# Substitutions in a minibinder against a plasmid maintenance system killer protein

The starting design is a helical minibinder of 76 residues, and the prediction finds no definite place for it on its target, the plasmid maintenance system killer protein from Coriobacteriaceae. All structures and binding outcomes described here are computed, with no affinity measurements behind them.

Target sequence: MEILYANGRVKKICTSEKAAHKLFGGDDWLVKALHAKIQALDAAVSLRDILLQPSFHLHPLKNKGRSKLKGYYAIDVKGRSNAWRITLQPLDDNQEPFACTNIDEIAGVVRVVQIEQVSKHYG

Starting design: QEIEATPALIEMLKDHYNAMELEEKDGELEEFIELFYDLFKFFQLEQGEDEEYTEEEVAEFAAEFFIAVKAEVAAQ

Predicted starting complex, target first:
């Protein structure tokens, strides 16, 4: 799939060992896990390939009151017990967000994702 | 309206401040304000909150956190 990045800082984290190493406090296994997940996203034909792999744990972010925050998803960096997540937004062929937020309905046609953040999840 | 300095928000800010390039770390409060805004947006998303803040409010909170985060990073 085509991978876009929300900003240059996120792109450096996802593509540079130095930046990822600093983010993960020197944990080289997290660096390797992150970059392996980025490589898998790049190699996937559509987001459905990622949805079908349980190790990614592709899931929607919670939306308790803001409709404009719908359509954001997370995947695990290293595993469900590890706190690190990659937050991404599926985009259509015009690089715009989908109106439909049901991932099961759109995953097969998602060929562009934007990585929004790599962060710890605390809940 | 105040932005709460929860341990989770502080730790997230520290991790990403550490990931900035050296020039960016020596650099500007403005770059930290952008970092804070981006991370605070996704922190609110994870918490399911939809409180709206002006750019001025976010900048004021970011300035307070900048001093604390920079000091904690330098101590490592």
């Amino acid at each position: 799939m085509e991978i876009l990045y929300a900003n240059g800082r996120v792109k450096k984290i996802c593509t540079s060992e130095k930046a990822a190493h600093k983010l993960f406090g020197g944990d080289d296994w997290l660096v390797k896990a992150l970059h392996a997940k980025i490589q898998a996203l790049d190699a996937a034909v559509s987001l459905r390939d990622i949805l079908l792999q349980p190790s990614f744990h592709l899931h929607p972010l919670k939306n308790k009151g803001r409709s404009k925050l719908k359509g954001y998803y997370a995947i695990d960096v290293k595993g469900r017990s590890n706190a690190w997540r990659i937050t991404l937004q599926p985009l259509d062929d015009n690089q715009e967000p989908f109106a439909c937020t049901n991932i099961d309905e759109i995953a097969g046609v998602v060929r562009v994702v934007q990585i929004e953040q790599v962060s710890k999840h605390y809940g | 309206q105040e932005i709460e300095a929860t341990p989770a928000l502080i730790e997230m800010l520290k991790d990403h401040y550490n990931a900035m390039e050296l020039e960016e770390k020596d650099g500007e409060l403005e770059e930290f304000i952008e970092l804070f805004y981006d991370l605070f947006k996704f922190f609110q998303l994870e918490q399911g909150e939809d409180e709206e803040y002006t750019e001025e409010e976010v900048a004021e909170f970011a300035a307070e956190f900048f001093i604390a985060v920079k000091a904690e990073v330098a101590a490592q």

Each design is made from the best one so far, called the baseline, and compared with it. Substitutions are always in the binder, and target residues are identified as such.

## F42->N

F42->N ranks lower than the starting design, which remains the baseline. The substitution replaces an aromatic ring in helix 2 with a small polar amide. Neither design is placed reliably on the target, so contacts cannot explain the difference, although the loss of hydrophobic surface is a possible cause.

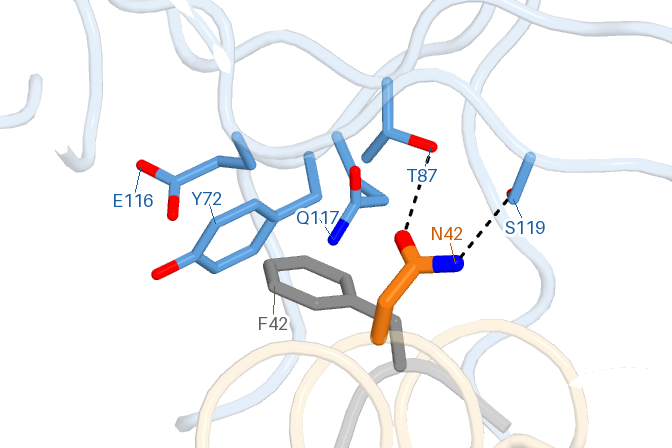
Close-up of F42->N with target Y72, T87, E116, Q117 and S119, showing the old side chain in gray, the new one in orange and target residues in blue. Only one of the repeated predictions is pictured each time, with dashes for its possible hydrogen bonds; the text goes by what most predictions agree on, which may be fewer bonds.

## L39->E

With L39->E, predicted binding is reduced, and leucine is retained. The position of the binder is uncertain both before and after. Glutamate puts a charge at a previously hydrophobic site in helix 2, which would be costly if that site needs to be buried.

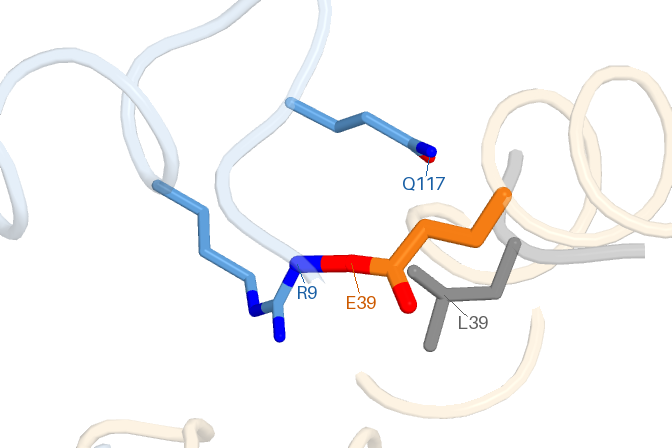
L39->E is shown with target R9 and Q117.

## M12->L/E49->R/D50->L

M12->L/E49->R/D50->L leaves predicted binding essentially unchanged. Contacts can now be assigned: L12 in helix 1 rests against target S119, and the loop residue L50 against target N63 and R66, while its neighbor R49 finds no consistent partner. These contacts bring no gain in rank, and the substitutions are not carried forward.

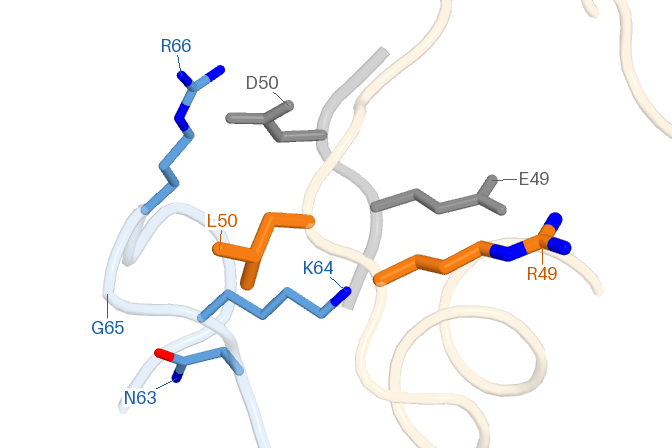
D50->L and E49->R are shown with target N63, K64, G65 and R66.

## E23->F/L35->I

E23->F/L35->I ranks higher and becomes the baseline. The binder now adopts a defined position, with I35 in helix 2 lying against target R9, whose long side chain offers nonpolar surface as well as charge. F23 in helix 1 has no persistent contact with the target, so any benefit from replacing the acid with a ring may be indirect. The contributions of the two substitutions cannot be separated.

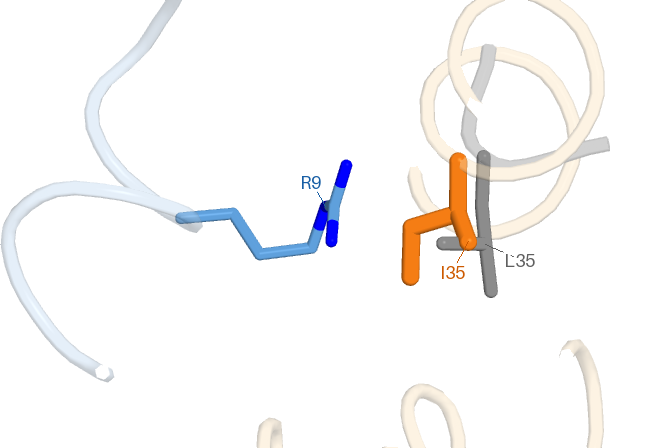
L35->I is shown beside target R9.

## M20->Y

Predicted binding is much weaker with M20->Y, which is discarded. In the baseline, M20 in helix 1 lies against target R9 and K12; with tyrosine, the binder loses its defined position. A flexible methionine may adapt to these long side chains more readily than a bulky, rigid ring.

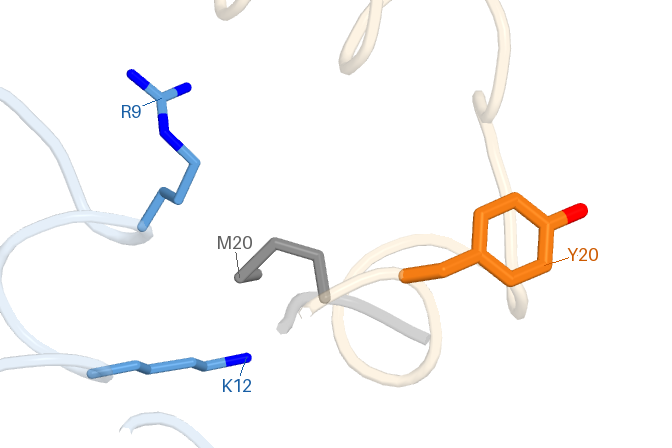
M20->Y is shown with target R9 and K12.

## F42->W

F42->W improves predicted binding and joins E23->F/L35->I in the baseline. F42 contacts target L61, Y72, T87, E116 and Q117, and W42 keeps all of these except target L61. The gain therefore involves no new partner. The larger indole may cover this partly polar patch more effectively, and the lower rank of asparagine also suggests that the site favors an aromatic ring.

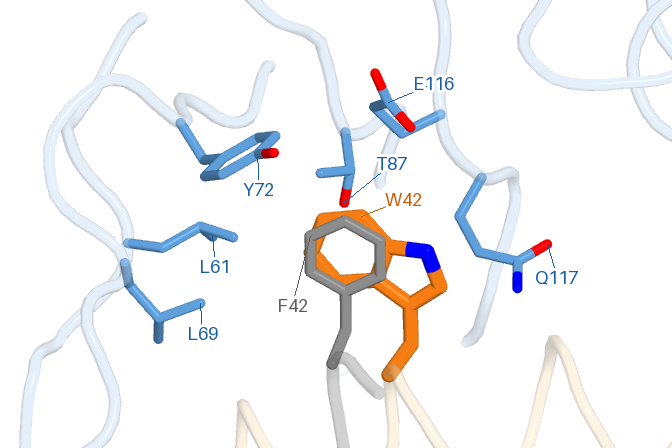
F42->W is shown among target L61, L69, Y72, T87, E116 and Q117.

## M20->Y/I35->L

M20->Y/I35->L ranks lower, leaving the baseline as it is. Y20 keeps the contact with target R9 but exchanges target K12 for I13, while L35 meets target R9 as isoleucine does. Elsewhere, binder E11 and M12 come to lie against target Y122, and D15 leaves target W84 to form a hydrogen bond with that tyrosine. The hydrogen bond from H16 to target R9 is lost, as is the contact of D50 with target R66.

Tyrosine at position 20 can thus be accommodated in this background. Its earlier result makes it the likelier source of the decline, but it is not isolated here.

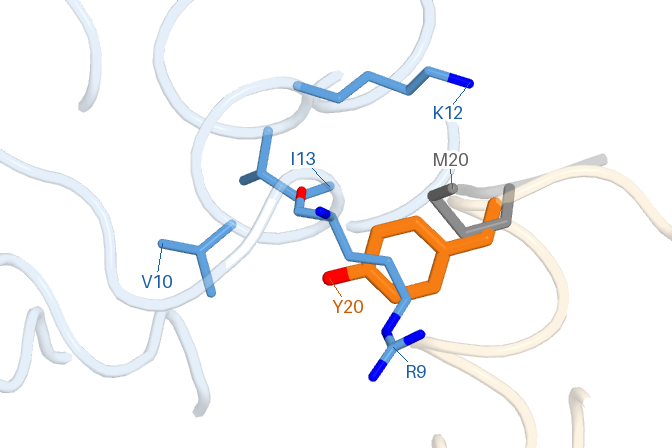
M20->Y is shown with target R9, V10, K12 and I13.

## D15->A/H16->K/L45->M

D15->A/H16->K/L45->M greatly reduces predicted binding and is not kept. In helix 1 of the baseline, D15 touches target W84, while H16 lies against target L23 and forms hydrogen bonds with target R9 and the backbone of target V118. L45 in helix 2 meets target L69. The new design has no reliable placement. A lysine near target R9 could replace a hydrogen bond with charge repulsion, though the other substitutions may also contribute.

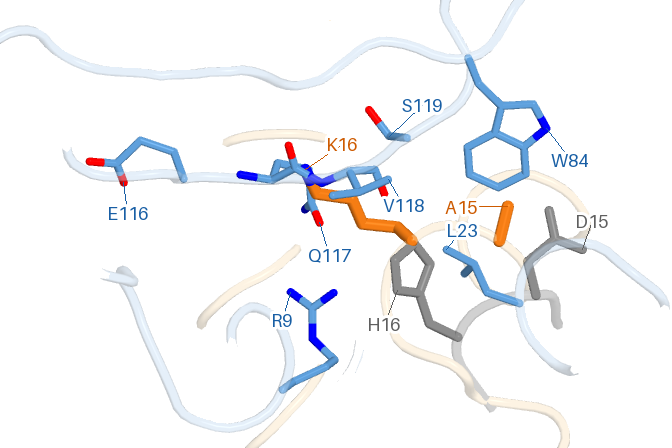
H16->K and D15->A are overlaid on the earlier design's pose, with target R9, L23, W84 and V118 among the residues drawn.

## D15->V/A19->V/E46->R

The D15->V/A19->V/E46->R design ranks far lower and is set aside. The baseline has D15 against target W84, A19 against target L23 and E46 against target H121, whereas the new complex is too uncertain for contacts to be read. The two beta-branched valines may destabilize helix 1 or crowd the target. Reversing the charge at position 46 in helix 2 may also be unfavorable on such a basic surface.

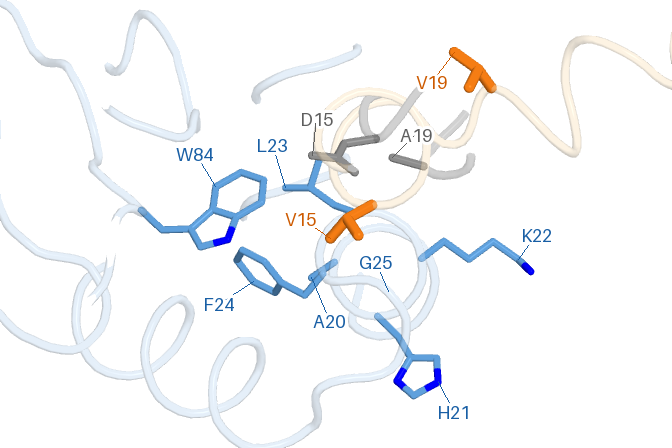
A19->V and D15->V are overlaid on the earlier design's pose, with target A20 through G25 and W84.

## E46->D/Q47->M

E46->D/Q47->M gives much weaker predicted binding, and the baseline stands. Of these two helix 2 residues, E46 contacts target H121 and Q47 has no regular partner; after substitution, the binder no longer settles in a clear position. Aspartate keeps the charge but has less reach and is less favorable in a helix. Charge alone may therefore be insufficient at position 46, although an effect of M47 cannot be excluded.

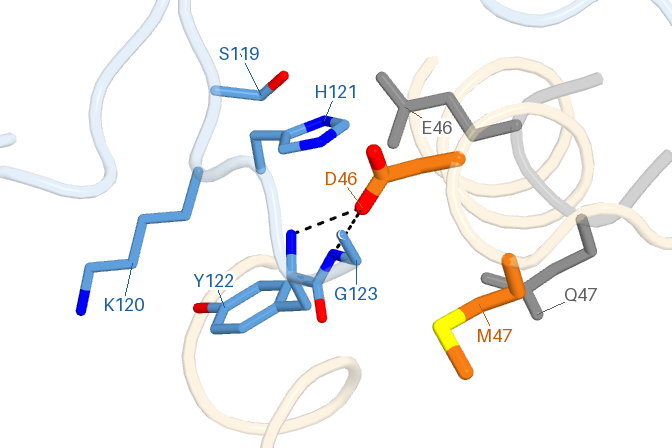
E46->D and Q47->M are shown with target S119, K120, H121, Y122 and G123.

## I33->Y/I35->L/W42->F

I33->Y/I35->L/W42->F gives much stronger predicted binding and becomes the baseline. All three positions are in helix 2, and the binder shifts on the target. L35 stays against target R9. F42 retains target T87 and Q117 as partners and meets target L69 in place of Y72 and E116. In helix 1, E11 and M12 gain contacts with target Y122, and D15 leaves target W84 for a salt bridge with target K120. H16 loses its hydrogen bond to target R9 and its contact with target L23.

Y33 itself makes no lasting contact with the target. Because the other two substitutions restore starting residues, Y33 may act by altering how the helices are presented, but no design tests it alone. The advantage of tryptophan at position 42 is established only in the earlier background.

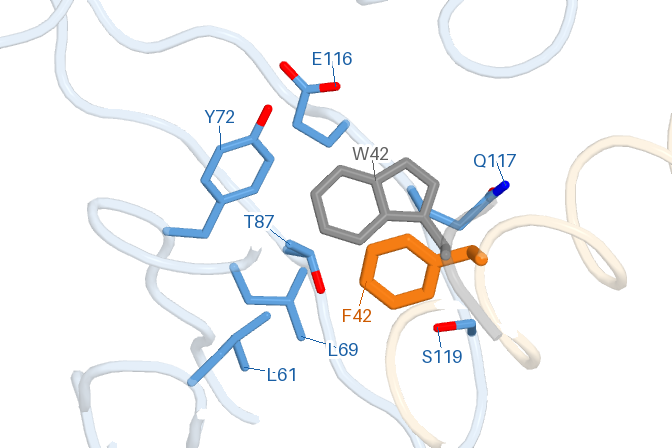
W42->F is shown among target L61, L69, Y72, T87, E116, Q117 and S119.

## F23->E/L39->E/F61->M

Predicted binding is sharply reduced by F23->E/L39->E/F61->M, which is dropped. In the baseline, F23 lies along target K22 and L39 against target Q117 and S119, while F61 in helix 3 has no stable target contact. The new design cannot be placed with confidence. Two hydrophobic contact residues become acids, and L39->E is already unfavorable alone in the starting design. Any effect of M61 is more likely to involve the binder's own fold.

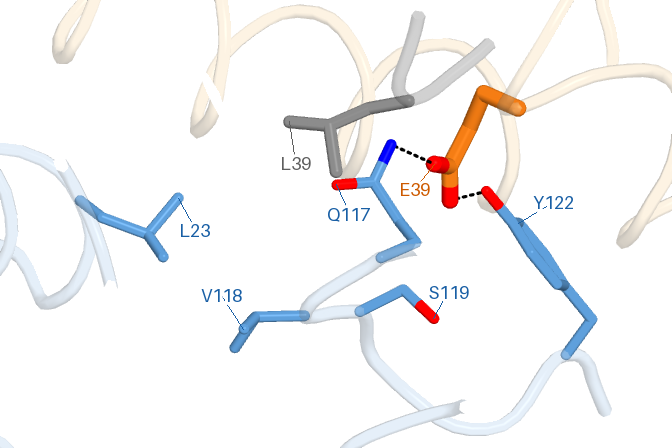
L39->E is shown with target L23, Q117, V118, S119 and Y122.

## A8->L/L35->Y/G48->D

A8->L/L35->Y/G48->D ranks far below the baseline and is not adopted. In helix 1, L8 rests on target Y122, which A8 only grazes. Y35 keeps target R9, adds target I13 and L23, and forms a hydrogen bond with the backbone of target V118. In the loop, D48 makes a salt bridge with target R66, where G48 only brushes target K64.

These added contacts do not explain the decline. Larger side chains may strain the fit, or the loop may need the flexibility of glycine.

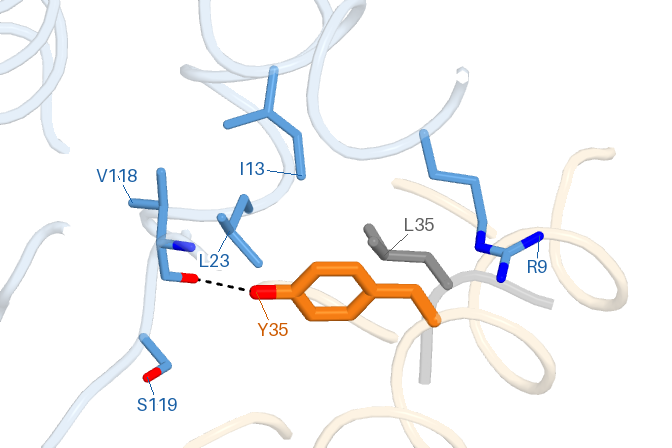
L35->Y is shown with target R9, I13, L23, V118 and S119.

## E11->A/D15->P/E28->D

With E11->A/D15->P/E28->D, predicted binding is far weaker, so the baseline is retained. Before substitution, E11 touches target Y122, and D15 lies against target K120 and Y122, making a salt bridge with the first and a hydrogen bond with the second. E28 in helix 2 pairs with target K22. Afterward the binder's placement is unresolved. Proline is a plausible cause, since it removes the carboxylate and tends to break helices, but shortening the two glutamates may matter too.

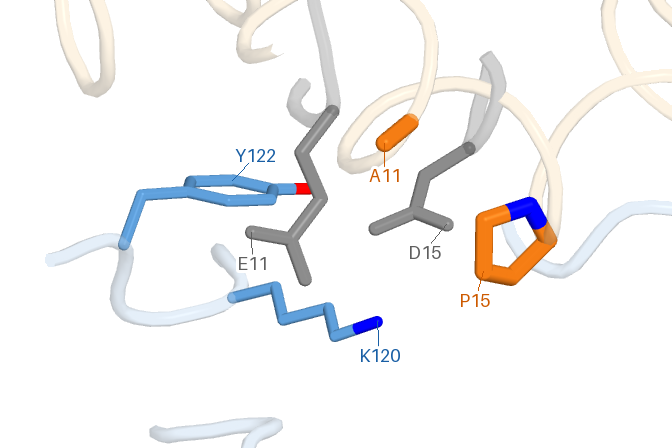
D15->P and E11->A are overlaid on the earlier design's pose, with target K120 and Y122.

## D26->N/E31->L

D26->N/E31->L ranks much lower and is not carried forward. D26 in helix 1 forms salt bridges with target K18 and K22, and E31 in helix 2 forms one with target K12. Both replacements are neutral, and no dependable binding position remains. This suggests that acids facing the target's lysine-rich helix help orient the binder, without showing which acid matters more.

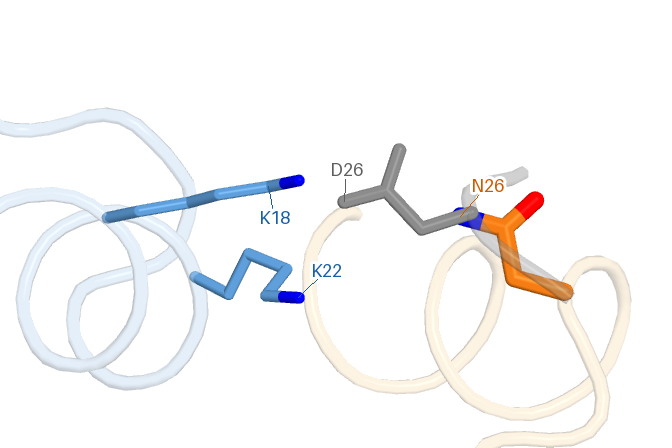
D26->N is overlaid on the earlier design's pose, with target K18 and K22.

## E28->N/L35->V/F43->L

A large reduction in predicted binding follows E28->N/L35->V/F43->L, and the baseline is kept. Along helix 2, E28 pairs with target K22, L35 contacts target R9, and F43 lies against target Y122. The substitutions respectively remove a charge, shorten a side chain and eliminate an aromatic ring. Any of these could account for the uncertain placement of the new design.

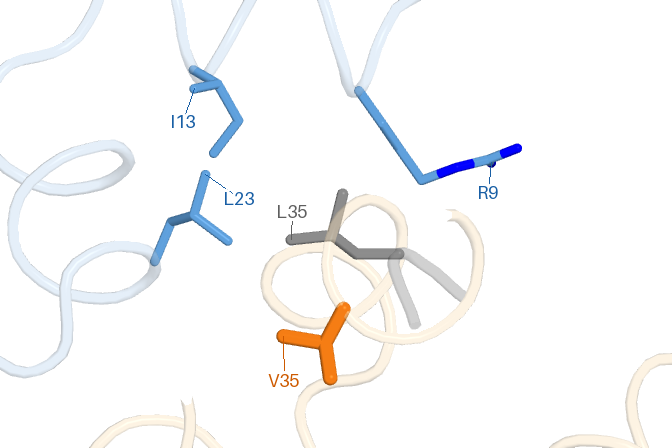
L35->V is overlaid on the earlier design's pose, with target R9, I13 and L23.

## F23->E/L45->K/E55->K

F23->E/L45->K/E55->K ranks far lower and is discarded. In the baseline, F23 contacts target K22, L45 makes a backbone hydrogen bond to target S67, and E55 in helix 3 has no consistent target partner. The new design lacks a defined position. Lysine could in principle keep a backbone bond, so likelier causes are the loss of the F23 ring or the added positive charge on a binder facing a basic site.

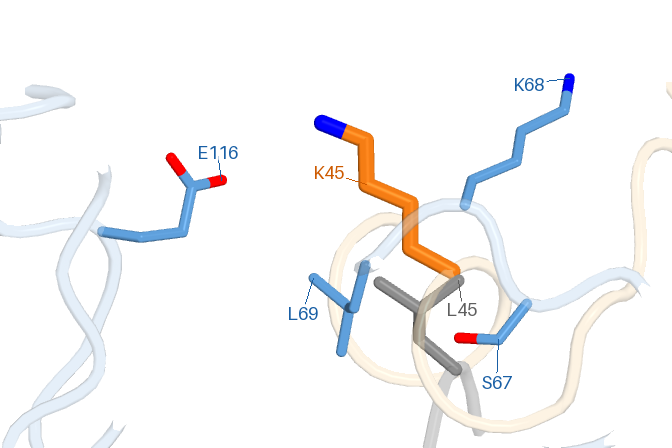
L45->K is shown with target S67, K68, L69 and E116.

## E31->F/L39->Q

Predicted binding is much weaker for E31->F/L39->Q, and neither substitution is kept. Phenylalanine cannot reproduce the salt bridge from E31 to target K12, and glutamine is more polar than the leucine that lies against target Q117 and S119. The complex is no longer predicted with confidence. The result fits the earlier declines involving both positions, though it isolates neither.

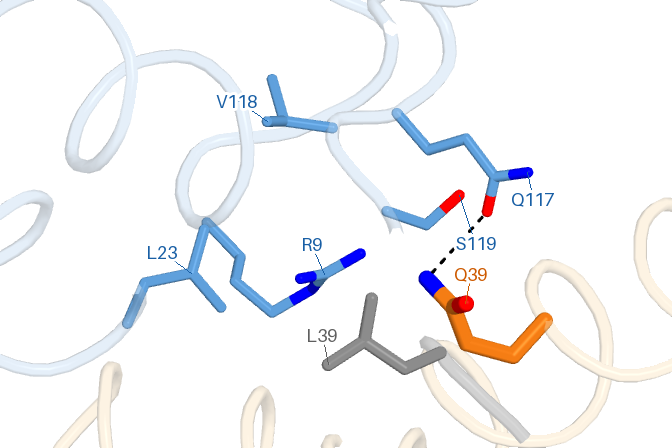
L39->Q is shown with target R9, L23, Q117, V118 and S119.

## The final design: E23->F/I33->Y

The best design overall is the one produced by I33->Y/I35->L/W42->F. It ranks far higher than the starting design and has a confidently predicted interface. Because positions 35 and 42 return to their original residues, its only net substitutions are E23->F/I33->Y.

Final sequence: QEIEATPALIEMLKDHYNAMELFEKDGELEEFYELFYDLFKFFQLEQGEDEEYTEEEVAEFAAEFFIAVKAEVAAQ

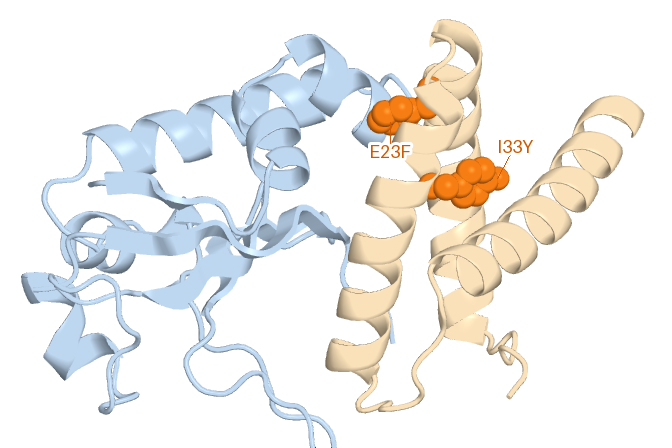
The whole final complex is shown with the target in pale blue, the binder in pale orange and the side chains that differ from the start as orange spheres.

## What the predictions favor

The predictions favor a binder that presents acidic side chains from helices 1 and 2 to this basic surface. D15 pairs with target K120, D26 with target K18 and K22, E28 with target K22, and E31 with target K12. D38, which is never varied, pairs with target R9 and forms a hydrogen bond with target N7. E46 and Q47 add hydrogen bonds to target H121 and the backbone of target Y122, respectively.

Between these polar groups, the favored side chains are hydrophobic: a small A19 against target L23, F23 along target K22, L35 against target R9, L39 against target Q117 and S119, and an aromatic ring at position 42 over target T87 and Q117. Binder E11, M12, D15 and F43 gather around target Y122. Y33 belongs to the favored combination despite having no steady contact.

The clearest substitutions to avoid, each tested alone, are F42->N, L39->E and M20->Y. Combined substitutions also argue against neutralizing the interface acids, adding positive charge at position 16, 45 or 46, and placing proline in helix 1. Extra bulk is not reliably favored either, since a design can gain contacts and still have much weaker predicted binding.